# Mutating a minibinder against a DUF4180 protein

The target is a DUF4180 domain-containing protein from Bacillota.

Target sequence: MEIRVDQRNDSKVAVVVSEDMVIQNVQDALDLMVSVQYNEGCDKIILKKEQIVDDFFELKTKLAGEILQKYTNYQVKLAIVGEFGSYNSKSLHDFII

Starting minibinder: NKEPMRKYLVVLLFPDGSIERIEYEAPESDTKIEVARRVFLHIDRLLAESGQPGRFYIQFLEPL

Co-folded model of the target and the binder:
């Protein structure tokens, strides 16, 4: 796993570069956030949809809510990029569409 | 020399469970990751302008 950091106008974003799953549960999300914040001093993280377990996008699992609560407590923002309508559209549809 | 643009759906999930949806345009030459970076700056500006500076969220970014 590689963290690529970019800084603009006193803002840093961390891009996670990995061919493996990055977040499979709340602990993985917490470990990532702490690592990025401690090692890079960064409060914004960008992940690809494919780097997060499908359960995150399932409304009934509450995984996204739990992760968001942890990230809020540590003051870190998360961006997830991808095409949600073709793979996890059913679950994410209840969230974003 | 005109740069073609692409629209993106940005969905914001906030800690209170509320959801906001906006559209964002960026050059087609930008990767989704580059667009997500710019959207962070854009949303931070919008939140600050609306009296909500520093509000935390998860951003979901999808090309339209």
């Amino acid at each position: 796993m590689e963290i690529r950091v970019d800084q603009r106008n006193d803002s840093k974003v961390a891009v996670v570069v990995s061919e493996d799953m990055v977040i499979q549960n709340v602990q993985d999300a917490l470990d990532l956030m702490v690592s990025v914040q401690y090692n890079e001093g960064c409060d914004k993280i960008i992940l690809k949809k494919e780097q997060i377990v499908d359960d995150f996008f399932e409304l009934k699992t509450k995984l996204a809510g739990e992760i968001l609560q942890k990230y809020t407590n540590y003051q870190v923002k998360l961006a997830i990029v991808g095409e949600f309508g073709s793979y996890n559209s059913k679950s994410l549809h209840d969230f974003i569409i | 020399n005109k740069e073609p643009m692409r629209k993106y759906l940005v969905v914001l999930l906030f800690p209170d469970g509320s959801i906001e949806r906006i559209e964002y345009e960026a050059p087609e030459s930008d990767t989704k990751i580059e667009v997500a970076r710019r959207v962070f700056l854009h949303i931070d500006r919008l939140l600050a302008e609306s009296g909500q500076p520093g509000r935390f969220y998860i951003q979901f970014l999808e090309p339209l």

Every structure and effect described here is predicted, and none comes from a binding measurement.

## The binder's helix and first strand

V11T/R37M leaves predicted binding about the same. On the binder's first strand, threonine touches target I96 as valine does. On its helix, methionine stays against target D6 and V13 but gives up arginine's salt bridge to D6, suggesting that this bridge is dispensable. The starting design remains the parent sequence.

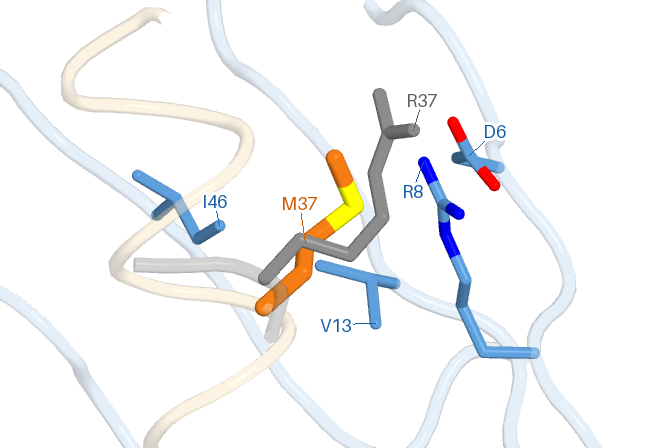
R37M beside target D6, R8 and V13, with the old side chain in gray, the new one in orange and target residues in blue. Dashes in these pictures mark polar contacts in a single prediction; the text goes by what most predictions agree on, which may be fewer bonds.

R38D/L41P makes a better predicted binder and becomes the parent sequence. Binder R38 has no steady partner, whereas aspartate at this helix position forms a salt bridge with target R8. Proline only grazes target S11, which leucine rests against. Matching the target's positive charge is a plausible source of the gain, though the mutations are not tested separately.

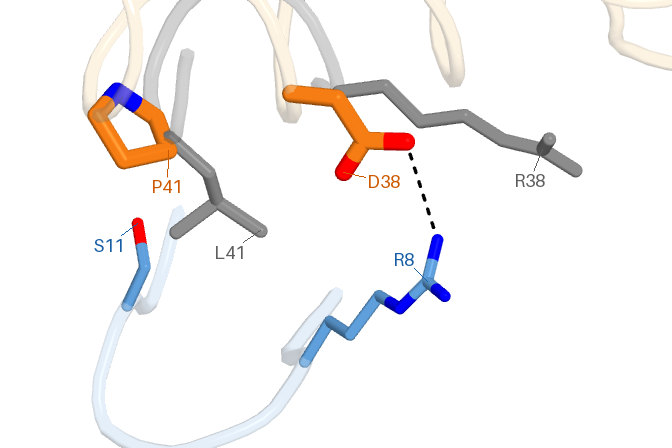
R38D and L41P with target R8 and S11.

With V11I/A36R/R55E, the design is a far poorer predicted binder. Binder residue 11 leaves target I96, and residue 55 stays marginal. In the helix, the small alanine against target I46 becomes an arginine reaching to target V81. Nearby helix contacts disappear, including the bridge to target R8, so arginine may be too bulky for the helix to sit properly.

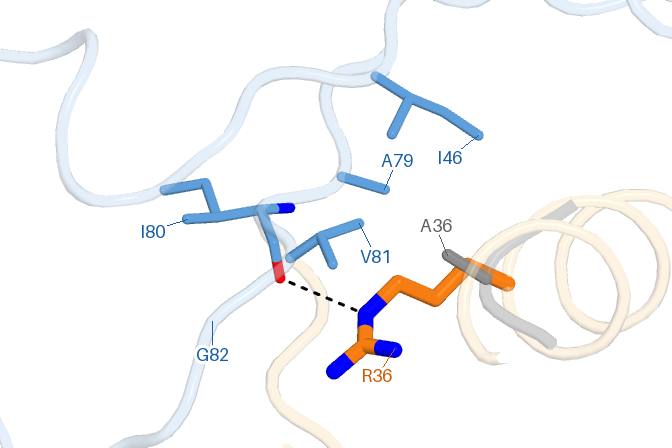
A36R among target I46, A79 and V81.

## The third strand, its loop and the neighboring helix

F56E/I58T/E62F is about as good a predicted binder as the parent sequence, which stays in place. Glutamate in the binder's loop trades some packing for a salt bridge to target K77. On the third strand, threonine keeps only target L78 from isoleucine's hydrophobic patch, while binder F62 exchanges a hydrogen bond to the target F84 backbone for contact with target G82, L92 and I96. Gains and losses may cancel.

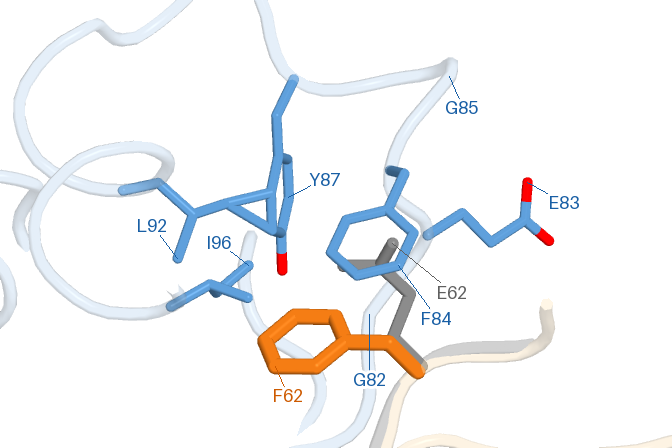
E62F near target G82, F84, L92 and I96.

F56V/L61F gives a poorer predicted binder. Valine still meets target T72 and Q75 but no longer reaches V76 and K77. Binder F61 keeps leucine's contact with target V81 yet loses the backbone hydrogen bonds to target I80 and G82. Such bonds join the binder's strand to the target's sheet, so their loss may matter, even though binder Y57 gains backbone pairing with target L78.

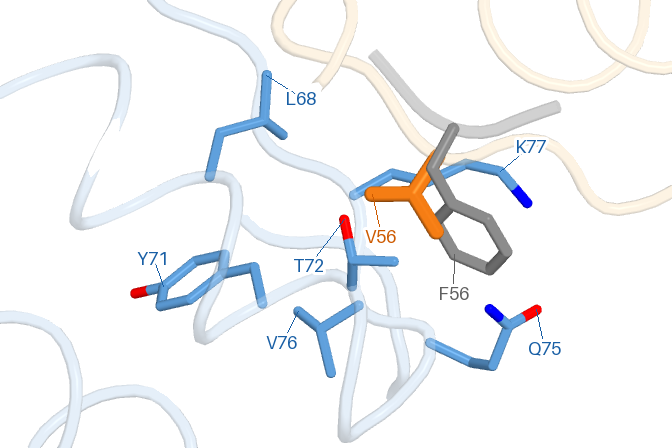
F56V with target T72, Q75, V76 and K77.

The R37Y/F60M/L61I variant is also a poorer predicted binder. Tyrosine replaces the salt bridge to target D6 with a hydrogen bond, and isoleucine preserves the strand pairing. Methionine at binder position 60 leaves target F56 and F84 for L92 and F95. Removing a ring from this aromatic cluster could be the cost, but any of the mutations may contribute.

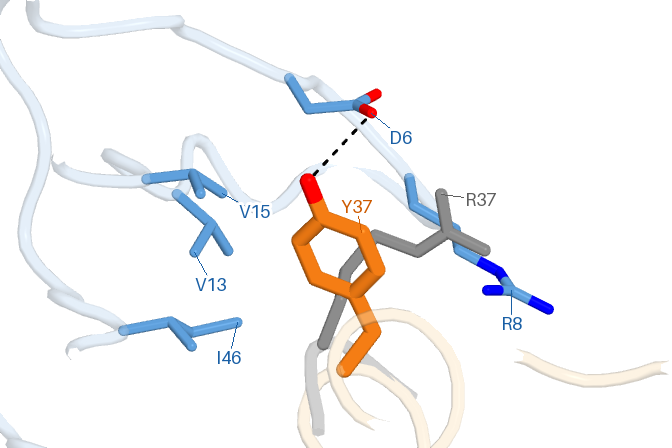
R37Y beside target D6, R8 and V13.

R37M/F56Q/E62F makes little difference to predicted binding and is not kept. Methionine preserves the packing against target D6, R8 and V13, shedding both arginine's attraction to D6 and its likely repulsion from R8. Glutamine retains only target T72, and binder F62 again reaches target L92 and I96. These positions appear to allow some variety.

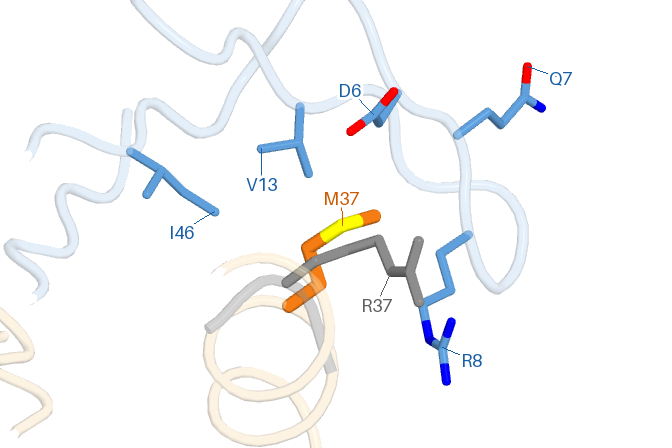
R37M among target D6, Q7, R8 and V13.

## Where the binder's strands meet the target's helices

L13I/I58W yields a comparable predicted binder, so the parent sequence is unchanged. Tryptophan keeps isoleucine's contacts with target F56, L68 and L78 and extends to I67, Y71 and K77. Meanwhile, binder residue 13 loses target F95 and only brushes L68, which may offset the larger ring's wider reach.

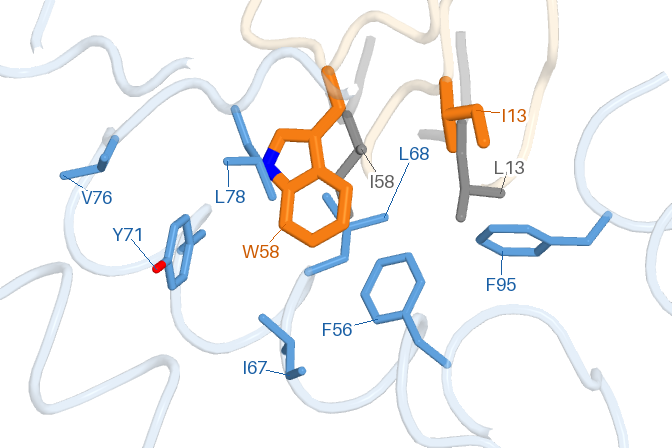
L13I and I58W with target I67, L68, Y71 and F95.

V11T/I58W is a better predicted binder, and both mutations are carried forward. Tryptophan makes the same broad contacts, this time with binder L13 intact, and threonine stays against target I96. Each mutation has already appeared in a neutral variant, so either its earlier partner masked a benefit or the two help in combination.

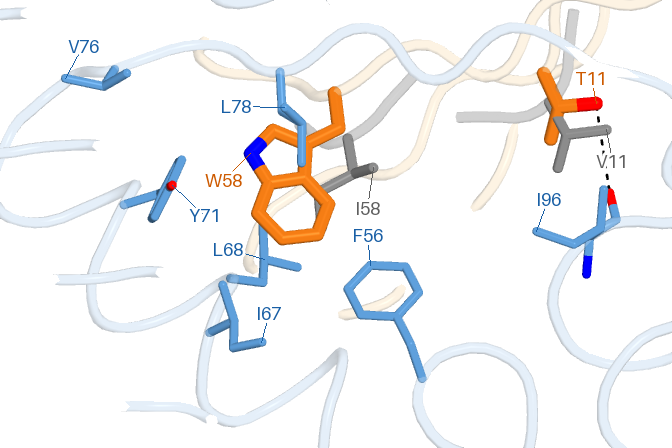
V11T and I58W with target L68, Y71, L78 and I96.

## Across the face of the target's sheet

F40E/L61W produces a far poorer predicted binder. The binder's F40 ring lies across target V13, K44, K77 and A79, where the lysines offer hydrocarbon stems as well as charged tips. Glutamate forms salt bridges to those tips but loses most of the packing. Since tryptophan preserves leucine's strand pairing, the missing ring is the likelier cause.

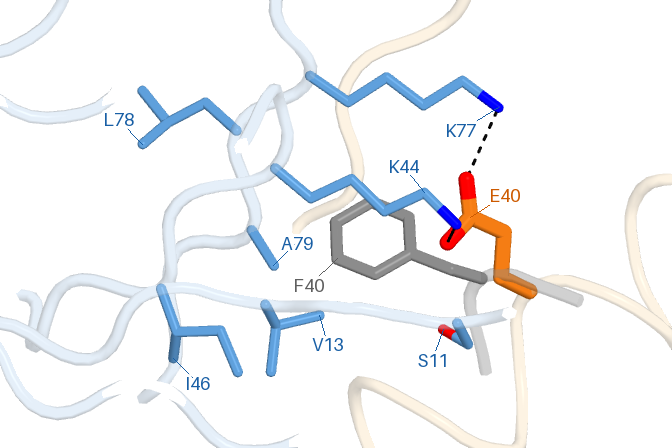
F40E among target V13, K44, K77 and A79.

After K32L/R55K, predicted binding is essentially unchanged, and neither mutation is kept. Leucine touches target V81 as lysine does, and binder residue 55 remains positively charged and at the fringe of target K77.

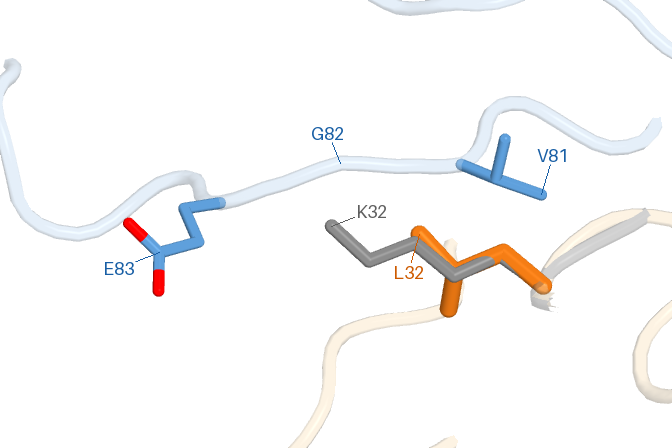
K32L near target V81, G82 and E83.

R37S/F40V is a poorer predicted binder. Both helix side chains become shorter: serine only skims target D6, R8 and V13, and valine scarcely reaches target K44. Binder A36 and P41 lose packing too. This suggests that the helix needs side chains long enough at 37 and 40 to cover the sheet.

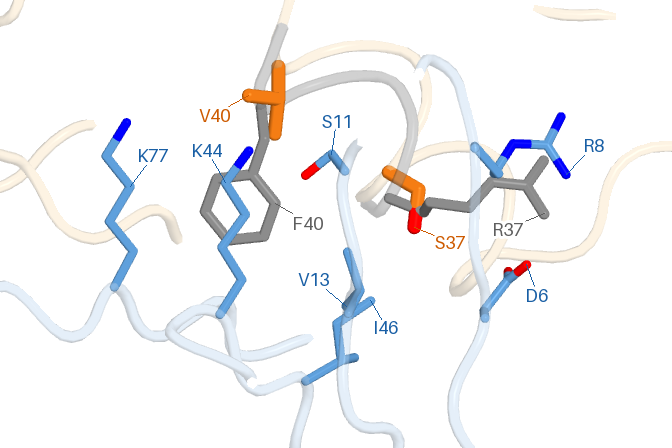
R37S and F40V with target D6, R8, V13, K44 and K77.

I33V/R55W likewise makes a poorer predicted binder. Valine retains isoleucine's partners, target V15 and I46, and tryptophan is as peripheral to target K77 as arginine is. The contacts do not explain the decline.

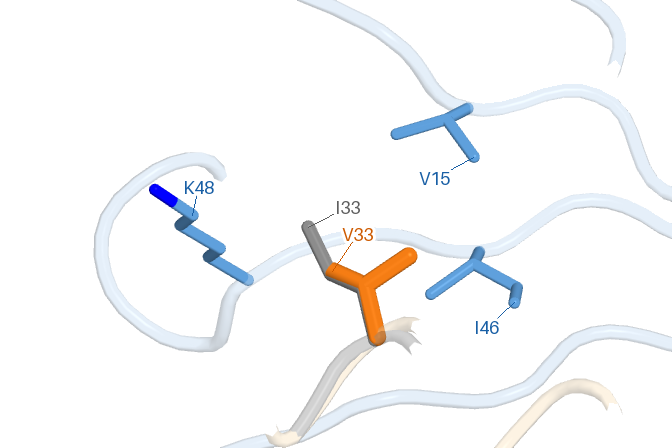
I33V beside target V15, I46 and K48.

## The loop and the binder's sheet

M5K/F56N/W58I gives a better predicted binder and becomes the parent sequence. Binder residue 5 has no steady target contact before or after. Asparagine replaces the loop's aromatic packing with hydrogen bonds to target T72, K77 and the V76 backbone. Binder residue 58 returns to its smaller footprint, while binder L13 gains target A64 and binder P15 regains target L68. The hydrogen bonds may drive the gain, but this variant does not isolate them.

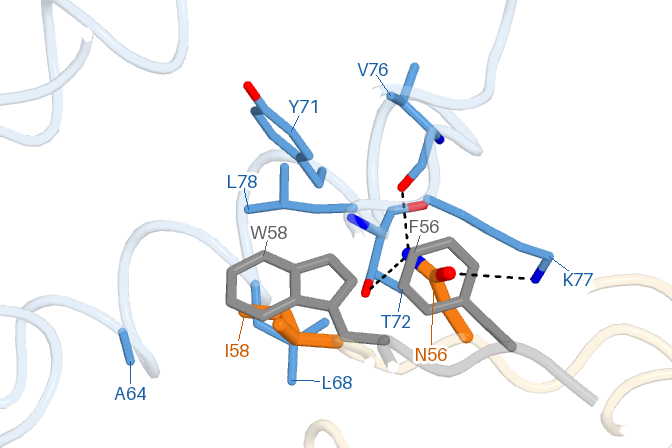
F56N and W58I with target L68, T72, V76, K77 and L78.

With L13P/N56Y/L61K, the result is a far poorer predicted binder, and it sits differently on the target. Proline, generally a poor fit in a strand, leaves target A64 and L68 for I96. Tyrosine touches target K77 without asparagine's hydrogen bonds, and lysine loses both the strand pairing and the contact with target V81. Disturbing these anchors together probably accounts for the shift.

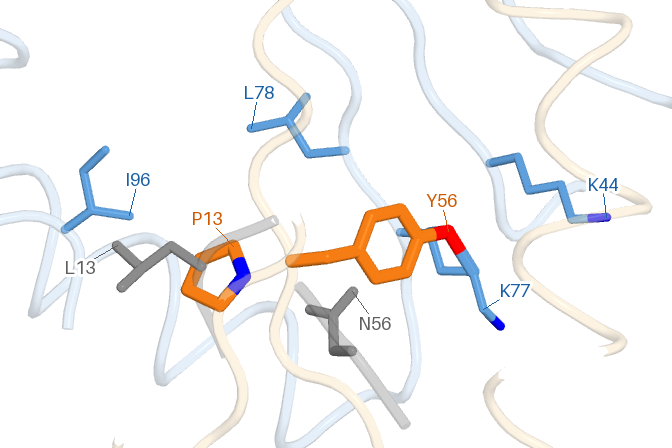
L13P and N56Y near target K44, K77, L78 and I96, with the old binder laid onto the new pose.

## The middle of the binder's helix

E34R/A36Y is a poorer predicted binder. Arginine loses glutamate's faint contact with target D6. Tyrosine presses against target I46 and V81, which alanine only grazes in this parent sequence, and binder I33 loses its contact with target I46. The same loss accompanies A36R, suggesting that a large residue here crowds its neighbor.

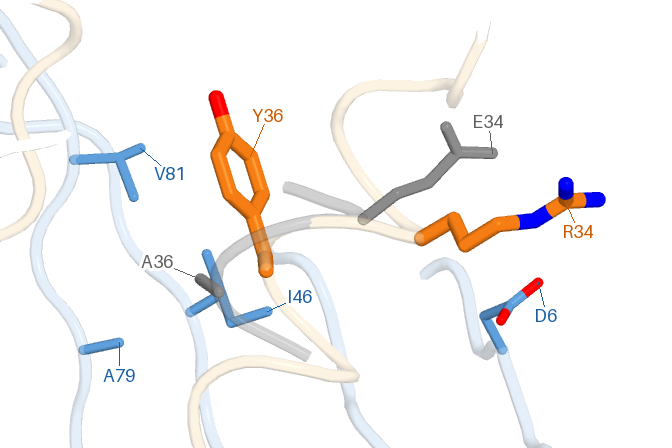
E34R and A36Y with target D6, I46, A79 and V81.

## The whole interface

The best design comes from the M5K/F56N/W58I variant. It differs from the start by M5K/V11T/R38D/L41P/F56N and is a far better predicted binder, with a confidently modelled interface.

Final sequence: NKEPKRKYLVTLLFPDGSIERIEYEAPESDTKIEVARDVFPHIDRLLAESGQPGRNYIQFLEPL

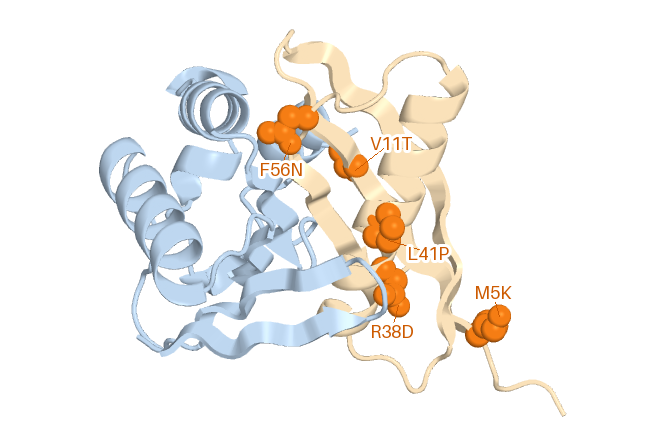
The final complex, with the target in pale blue, the binder in pale orange and side chains that differ from the start as orange spheres.

The predictions favor a binder that extends the target's sheet, pairing the backbone of its Q59 and L61 with target L78, I80 and G82. Hydrophobic side chains support this pairing: binder L13 and either isoleucine or tryptophan at 58 against target L68, and binder F60 among the target's phenylalanines. In the loop, the best design uses asparagine at 56 to hydrogen-bond with target T72, V76 and K77.

On the binder's helix, they favor isoleucine at 33, a small residue at 36, a long side chain such as arginine or methionine at 37, an acid at 38 facing target R8, and phenylalanine at 40.

They disfavor bulk at binder position 36, a small or charged residue at 40, proline at 13 and replacement of L61. Each of these changes appears only alongside other mutations, so their individual costs remain inferences.